The target is a conserved bacterial protein of the DIM6/NTAB family. Its binding site brings together a loop flanked by acidic residues, a helix with the loop that follows it, and a strand.

Target sequence: MPVSSDVYKQIGRTAAGSVCVVAAYDRVTDSVAALTASSFVTVSFDPPMVMFALQQSADSYTTIVSSKSFGVSMLAHPQSHVASQFARKGREKYEGAPFTNGQTLHVPLVPDALAQIECLTAQVFISGDHAIVVGLVEAAQTVAGEPLIYFNGKFGSFAPSPAA

The starting design is an 87-residue minibinder: SDDDDRRNQRRAQRVALRTAQEAEGDDDPDNYVLVATNGGDVDGYRRYRFVFVYTDPRTGRRYVNAVVVAVDADGNIYVLDLFVVKI

Predicted complex (target, then binder):
């Protein structure tokens, strides 16, 4: 039998993850649809693929899963305010949140992110109340800096072990 | 008006379904489920996105067909985009 909601939430708090903003253009409203995700992982080296999961109840869900392309911005440590902004629901989260356009796919990207990744949507899998979106990486840029990390319900930074 | 908007949305949906049917090569509307609709106004056009889930009756495979349709002031309907992905 499946675990309780509380046990499942504790699993989520235990999994450390990169913090990303995933965004796509909504051609119907000529605006950006975006959300904060901590489920980003690399999936394949050849071809280069990544994935993330999003709730079907998210405001941006329909736009992102039905878009040909999307941007992934892996946030830098100082950008916890951006992460919090796009974790909210409603149109107010877009206020004062400039996006820049990716040069290859023209997808929305967060300025000053640690990594900016432009993806074609390759596959979508429905899993319970989420979708898993697999993206084919068409372009990416990274900059020097420290990542924003999500762990135990809190944003933080990476501290390498002495053996690293 | 509200009545004109609803009429145009129904016409746009029929065009979107036909677009999905042509893409999948299956003209049986029973194999398509409309799962989402969105609408907005851009550059003098009423735009709609219709999202269908197509189930291939021969294989059981399912596909998203997302169709973006624009309606101009004269009521002409244009397909702006089609996106298909296996789910």
């Amino acid at each position: 039998m499946p675990v309780s909601s509380d046990v499942y939430k504790q699993i989520g708090r235990t999994a450390a993850g990169s913090v990303c903003v995933v965004a796509a253009y909504d051609r119907v409203t000529d605006s950006v649809a975006a959300l904060t995700a901590s489920s980003f992982v690399t999936v394949s080296f050849d071809p280069p693929m990544v994935m993330f999961a999003l709730q079907q109840s998210a405001d941006s869900y329909t736009t992102i899963v039905s878009s040909k392309s999307f941007g992934v911005s892996m946030l830098a440590h100082p950008q916890s305010h951006v992460a919090s902004q796009f974790a909210r629901k409603g149109r107010e989260k877009y206020e004062g949140a400039p996006f820049t356009n990716g040069q290859t796919l023209h997808v929305p990207l967060v300025p000053d992110a640690l990594a900016q990744i432009e993806c074609l949507t390759a596959q979508v899998f429905i899993s319970g109340d989420h979708a898993i979106v697999v993206g084919l990486v068409e372009a990416a840029q990274t900059v020097a800096g420290e990542p924003l990390i999500y762990f135990n319900g809190k944003f933080g930074s990476f501290a390498p072990s002495p053996a690293a | 008006s509200d009545d004109d908007d609803r009429r145009n949305q129904r016409r746009a949906q029929r065009v979107a379904l036909r677009t999905a049917q042509e893409a999948e090569g299956d003209d049986d509307p029973d194999n398509y489920v409309l799962v989402a609709t969105n609408g907005g106004d851009v550059d003098g056009y009423r735009r709609y996105r219709f999202v269908f889930v197509y189930t291939d009756p021969r294989t059981g495979r399912r596909y998203v067909n997302a169709v973006v349709v624009a309606v101009d002031a004269d009521g002409n309907i244009y397909v702006l985009d089609l996106f298909v992905v296996k789910i």

None of these binders was made or tested, so every structure and binding effect is a prediction. Each round mutates the reference, meaning the best design so far, and is compared with it.

Round 1. Binder Val85, on strand 4, rests against target Gln123 and Val124. Is it true that V85H would leave predicted binding unaffected?

Result: No, binding is predicted to drop, and valine stays. The variant cannot be placed reliably on the target. A larger, more polar histidine probably suits this patch less well.

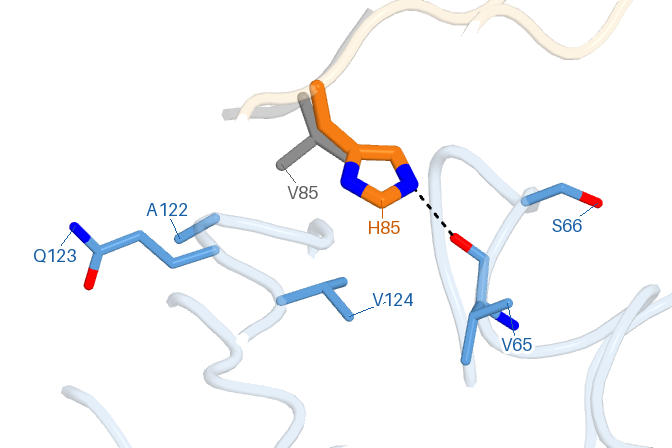
V85H beside target Gln123 and Val124, with the old side chain in gray, the new one in orange and target residues in blue. Only one of the repeated predictions is pictured each time, with dashes for its possible hydrogen bonds; the text counts only contacts that most of the models share.

Round 2. Binder Arg47, on strand 2, hydrogen-bonds to the backbone of target Arg27 and touches target Val28. Would the R47Y variant be expected to bind less well than the reference?

Result: Yes, weaker binding is expected, so arginine stays. No dependable bound arrangement emerges. A rigid tyrosine may be unable to reach the loop backbone as arginine does.

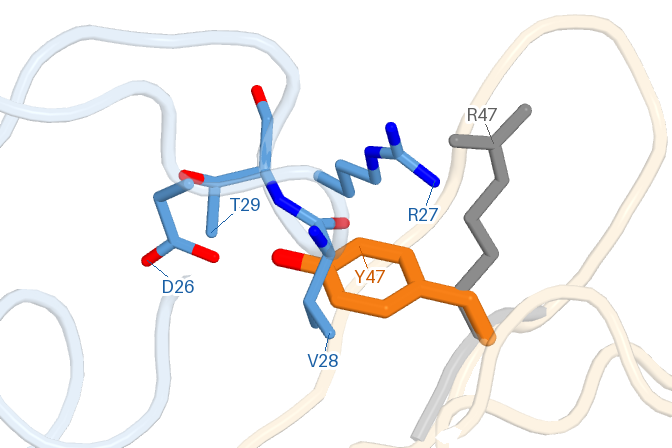
R47Y, overlaid on the earlier design's pose, near target Arg27 and Val28.

Round 3. Binder Arg49, on strand 2, forms a salt bridge with target Asp26 and hydrogen bonds with target Thr63 and Ser66. How does R49Q affect predicted recognition of the target?

Result: Predicted recognition suffers, and arginine is kept. The variant's placement is uncertain, but a neutral glutamine cannot form the salt bridge, which may explain the loss.

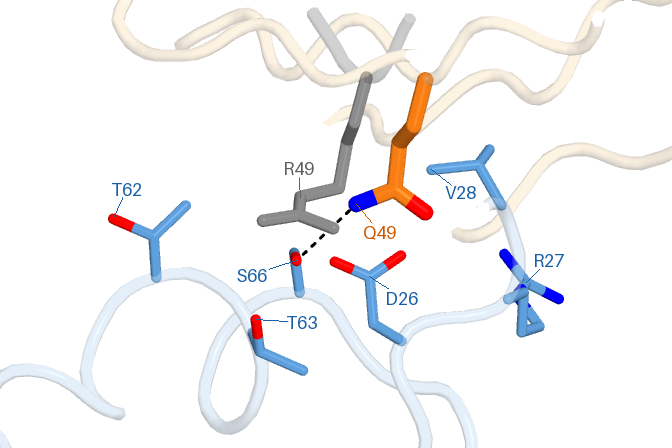
R49Q with target Asp26, Thr63 and Ser66.

Round 4. Binder Asn38, on strand 1, hydrogen-bonds to target Asp26. Would N38Q leave computed binding unaffected?

Result: No, computed binding rises greatly, and this variant becomes the reference. Gln38 lies against target Thr62 and hydrogen-bonds to target Thr63. Binder Arg49 gives up its own bond to that threonine, and binder Asp81 loses a salt bridge with target Arg27. The extra methylene apparently lets the amide reach the target helix, outweighing those losses.

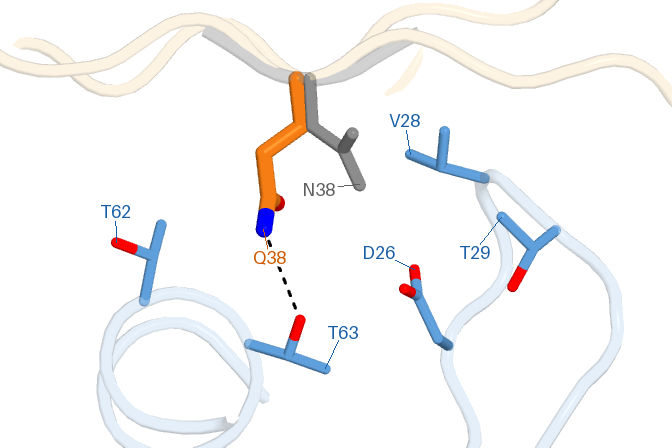
N38Q with target Asp26, Thr62 and Thr63.

Round 5. Binder Arg49 now pairs with Asp26, touches Val28 and hydrogen-bonds to Ser66 of the target. Is the R49M variant predicted to bind less well than the reference?

Result: Yes, predicted binding is far weaker, so arginine stays. The variant has no reliable position on the target. Methionine is long and flexible, so the missing charge and hydrogen-bond donors are the likely problem.

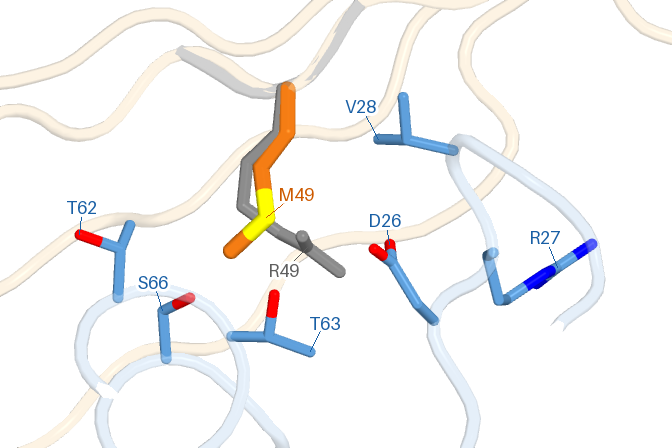
R49M, overlaid on the earlier design's pose, near target Asp26, Val28 and Ser66.

Round 6. Binder Arg47 keeps its loop contacts and now forms a salt bridge with target Asp30, though it lies near the positive charge of target Arg27. What does R47E do to modelled recognition?

Result: Modelled recognition suffers badly, and the mutation is dropped. No clear binding mode appears. Glutamate probably repels target Asp30, and its side chain cannot donate a hydrogen bond to the loop backbone.

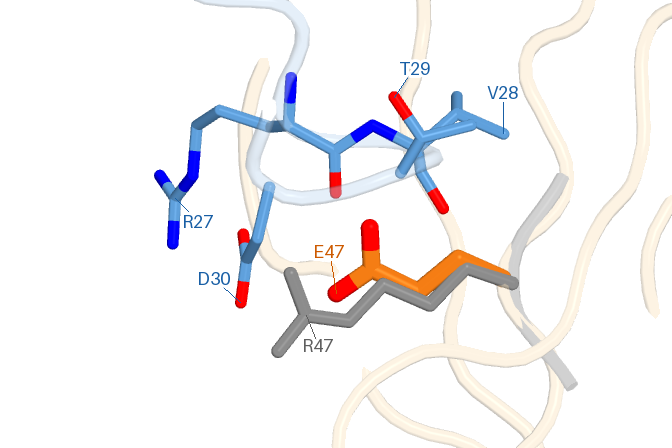
R47E, overlaid on the earlier design's pose, near target Arg27 and Asp30.

Round 7. Binder Val64, on strand 3, makes no lasting contact with the target. Is it true that V64F would leave predicted binding unaffected?

Result: No, binding is predicted to rise, and Phe64 joins the reference. Its ring meets target Val65, plausibly covering hydrophobic surface that valine cannot reach. The gain comes even though binder Asp43 now sits near the like-charged target Asp30.

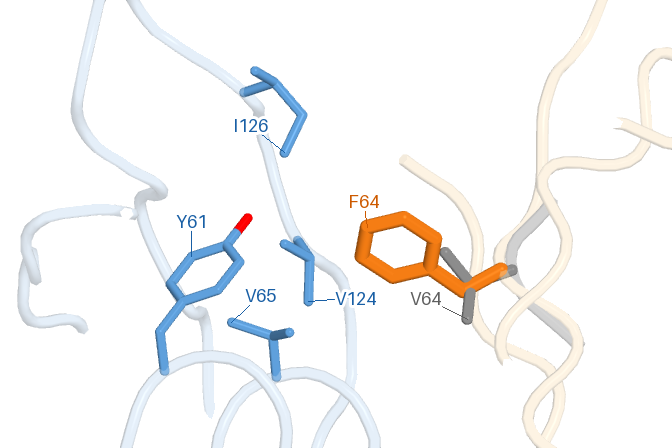
V64F with target Tyr61, Val65 and Ile126.

Round 8. With Phe64 in place, binder Arg49 still contacts target Asp26, Val28 and Ser66. Would the R49Q variant be expected to bind less well than this reference?

Result: Yes, it is expected to bind less well, and arginine remains. Gln49 keeps only the hydrogen bond to target Ser66. Target Arg27 gains contact with binder Val68 and a salt bridge with binder Asp81, but loses a hydrogen bond to the backbone of binder Leu80. These shifts seem unable to replace the charge pairing with target Asp26.

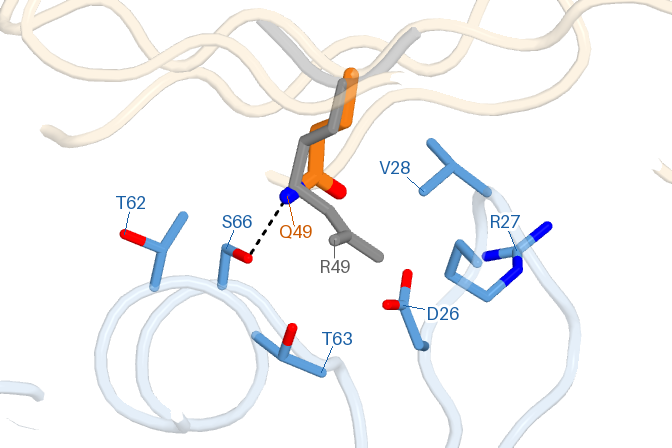
R49Q with target Asp26, Arg27, Val28 and Ser66.

Round 9. Binder Gly40, on strand 1, only grazes target Val28 and Thr29, while binder Ala66, on strand 3, sits against target Ser66. How does G40A + A66S affect predicted recognition?

Result: Predicted recognition improves, and both mutations enter the reference. Ala40 settles onto the same loop residues, and binder Ser66 still touches target Ser66. Binder Arg49 trades its hydrogen bond to that target serine for packing, while binder Val68 and Ile87 gain contact with target Arg27 and Ile126, respectively. The new methyl may fill a small gap, but neither mutation can be credited alone.

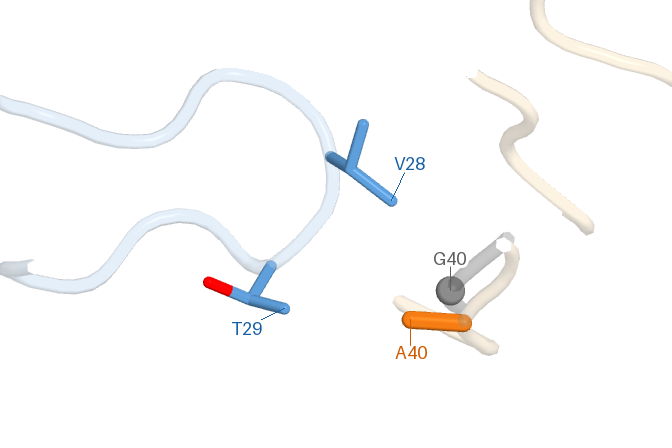
G40A with target Val28 and Thr29.

Round 10. Binder Phe83, on strand 4, lies across target Ser66, Ser67, Lys68 and Thr121, and the binder's terminal Ile87 touches target Val124 and Ile126. Would F83Y + I87L leave computed binding unaffected?

Result: No, computed binding drops sharply, and neither is kept. Tyr83 swaps packing against target Thr121 for a hydrogen bond to its backbone, and Leu87 loses target Ile126. Either change could loosen the fit.

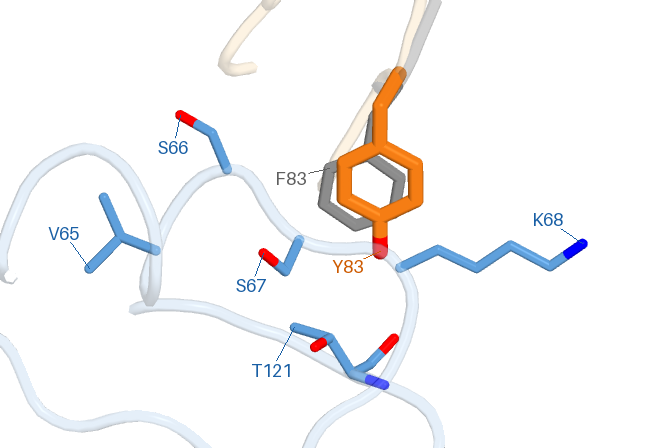
F83Y with target Ser66, Ser67, Lys68 and Thr121.

Round 11. On binder strand 3, Phe64 now covers target Val65 and Ile126, and Val68 meets target Arg27 and Val28. Is the F64R + V68L variant predicted to bind less well than the reference?

Result: Yes, predicted binding is much weaker, and the reference stands. The complex cannot be modelled with confidence. Arginine may bring charge onto a hydrophobic patch, or leucine may crowd the loop, but their effects cannot be separated.

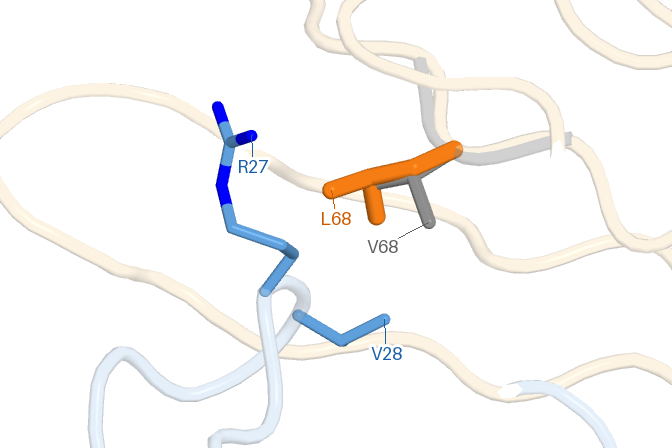
V68L, overlaid on the earlier design's pose, near target Arg27 and Val28.

Round 12. Binder Phe83 spans target Ser66, Ser67, Lys68 and Thr121. What does F83L alone do to modelled recognition?

Result: Modelled recognition suffers greatly, so phenylalanine stays. Leu83 keeps the other contacts but no longer reaches target Thr121. Hydrophobicity alone seems insufficient here without the length and flat face of the ring.

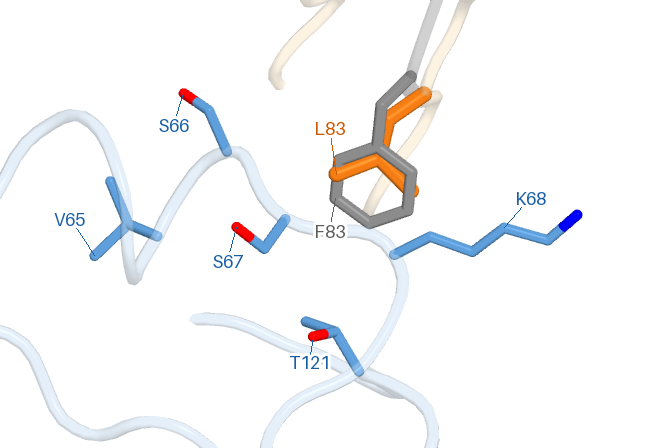
F83L with target Ser66, Ser67, Lys68 and Thr121.

Round 13. Binder Phe64 contacts target Val65 and Ile126, and binder Ser66 contacts target Ser66. Is it true that F64V + S66T would leave predicted binding unaffected?

Result: No, predicted binding falls steeply, and both are discarded. No trustworthy placement is found. Losing the ring probably contributes, given round 7, though the branched threonine may also fit poorly.

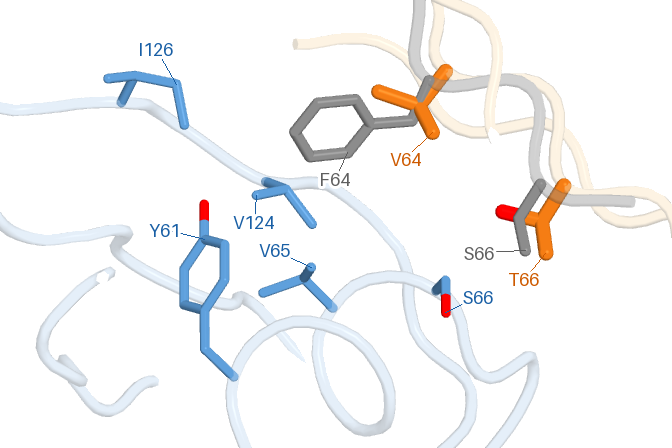
F64V + S66T with target Val65, Ser66 and Ile126.

Round 14. Binder Glu24, on helix 1, has no persistent target contact. Would the E24Q variant be expected to bind less well than the reference?

Result: No, it is expected to bind about as well, and the reference is unchanged. Gln24 also finds no steady partner on the target, so removing this charge presumably matters little.

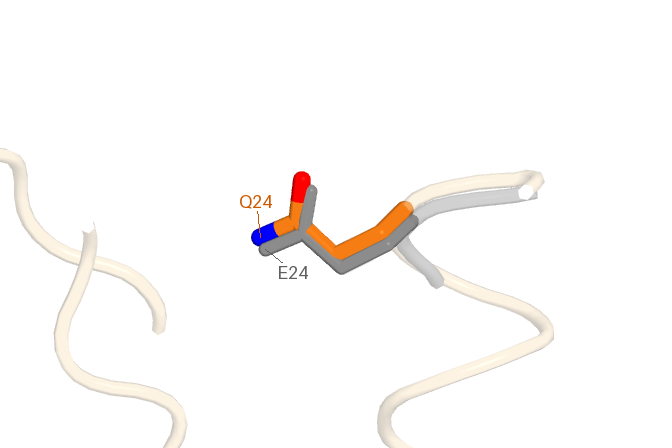
E24Q, with no target residue close enough to draw.

Round 15. Binder Arg47 engages target Arg27, Val28 and Asp30, while binder Phe83 covers target Ser66 to Lys68 and Thr121. How does R47L + F83A affect predicted recognition?

Result: Predicted recognition suffers severely, and neither mutation is carried forward. The bound geometry is unresolved. Removing the charged group and the ring probably both hurt, since other single mutations at each position also lower predicted binding.

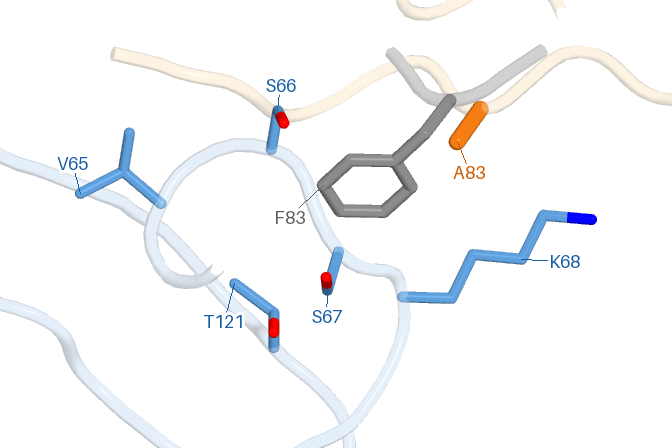
F83A with target Ser66, Ser67, Lys68 and Thr121.

Round 16. Binder Gln9, on helix 1, and Val69, on strand 3, both lack steady target contacts. Would Q9E + V69A leave computed binding unaffected?

Result: Yes, computed binding is essentially unaffected, and the reference stands. Neither new residue engages the target. Binder Asp43 is no longer close to target Asp30, with no evident net benefit.

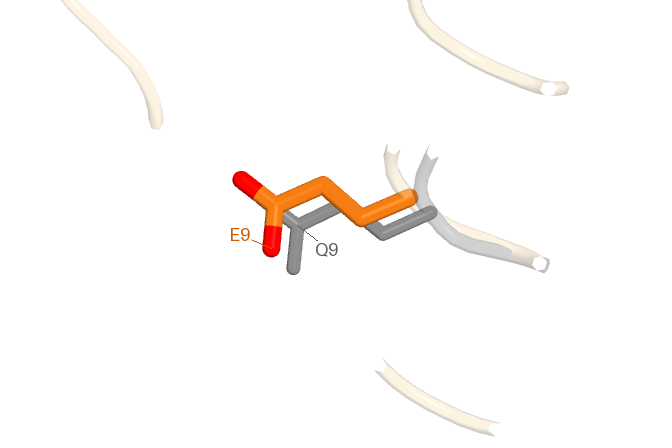
Q9E, with no target residue near enough to show.

Round 17. Binder Ala40 nestles against target Val28 and Thr29. Is the A40I variant predicted to bind less well than the reference?

Result: Yes, it is predicted to bind far less well, so alanine stays. Ile40 touches the same residues, but binder Gln38 loses its hydrogen bond to target Thr63, and binder Val42 loses contact with target Thr29 and Asp30. The bulkier side chain likely wedges its neighbours away from the target.

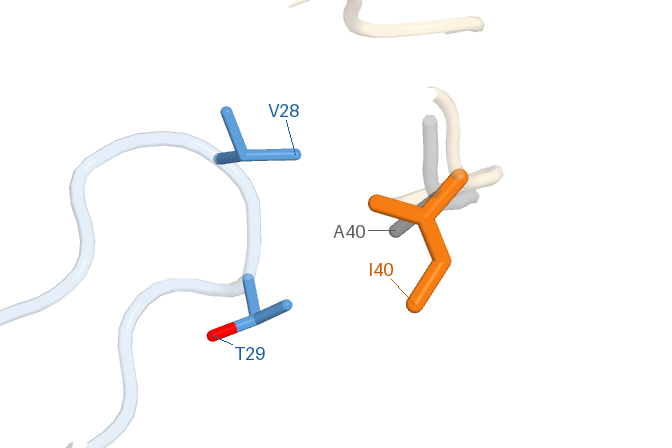
A40I with target Val28 and Thr29.

Round 18. Binder Lys86, on strand 4, touches target Gln123 and shares a backbone-to-backbone hydrogen bond with target Val124. What does K86T do to modelled recognition?

Result: Modelled recognition looks essentially the same, and lysine is retained. Thr86 keeps both contacts, which suggests that this position works mainly through its backbone.

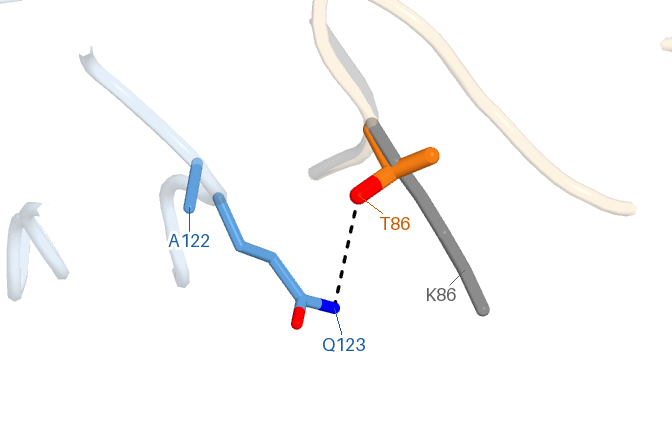
K86T with target Ala122 and Gln123.

The best design overall is the reference from round 9, carrying N38Q + G40A + V64F + A66S. It is predicted to bind far better than the start, with a confidently modelled interface.

Final sequence: SDDDDRRNQRRAQRVALRTAQEAEGDDDPDNYVLVATQGADVDGYRRYRFVFVYTDPRTGRRYFNSVVVAVDADGNIYVLDLFVVKI

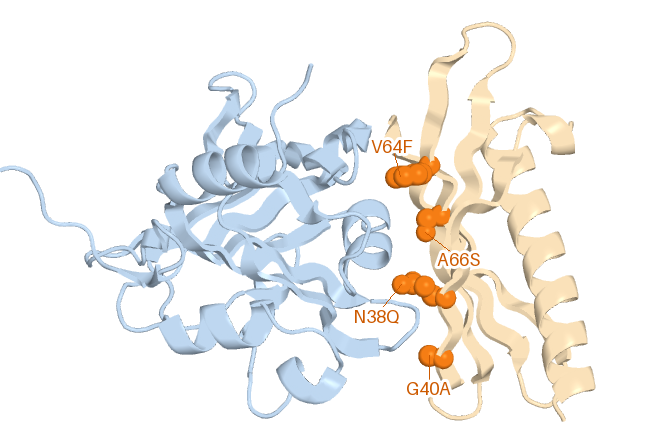
The whole final complex, with the target in pale blue, the binder in pale orange and side chains that differ from the start as orange spheres.

The predictions favor a binder that presents its strands to this target, with arginine at binder positions 47 and 49 to pair with target Asp30 and Asp26, and glutamine at 38 to reach target Thr62 and Thr63. They favor phenylalanine at binder position 64, over target Val65 and Ile126, and at 83, extending to target Thr121. Binder Val85 and Ile87 supply nonpolar packing along the target strand, beside a backbone hydrogen bond from position 86, where lysine and threonine serve about equally. Small side chains at binder positions 40 and 66, alanine and serine, are favored as a pair.

The predictions argue against neutralizing or reversing the arginine charges tried here, shrinking the phenylalanine rings, putting histidine at binder position 85, or adding the bulk of isoleucine at 40.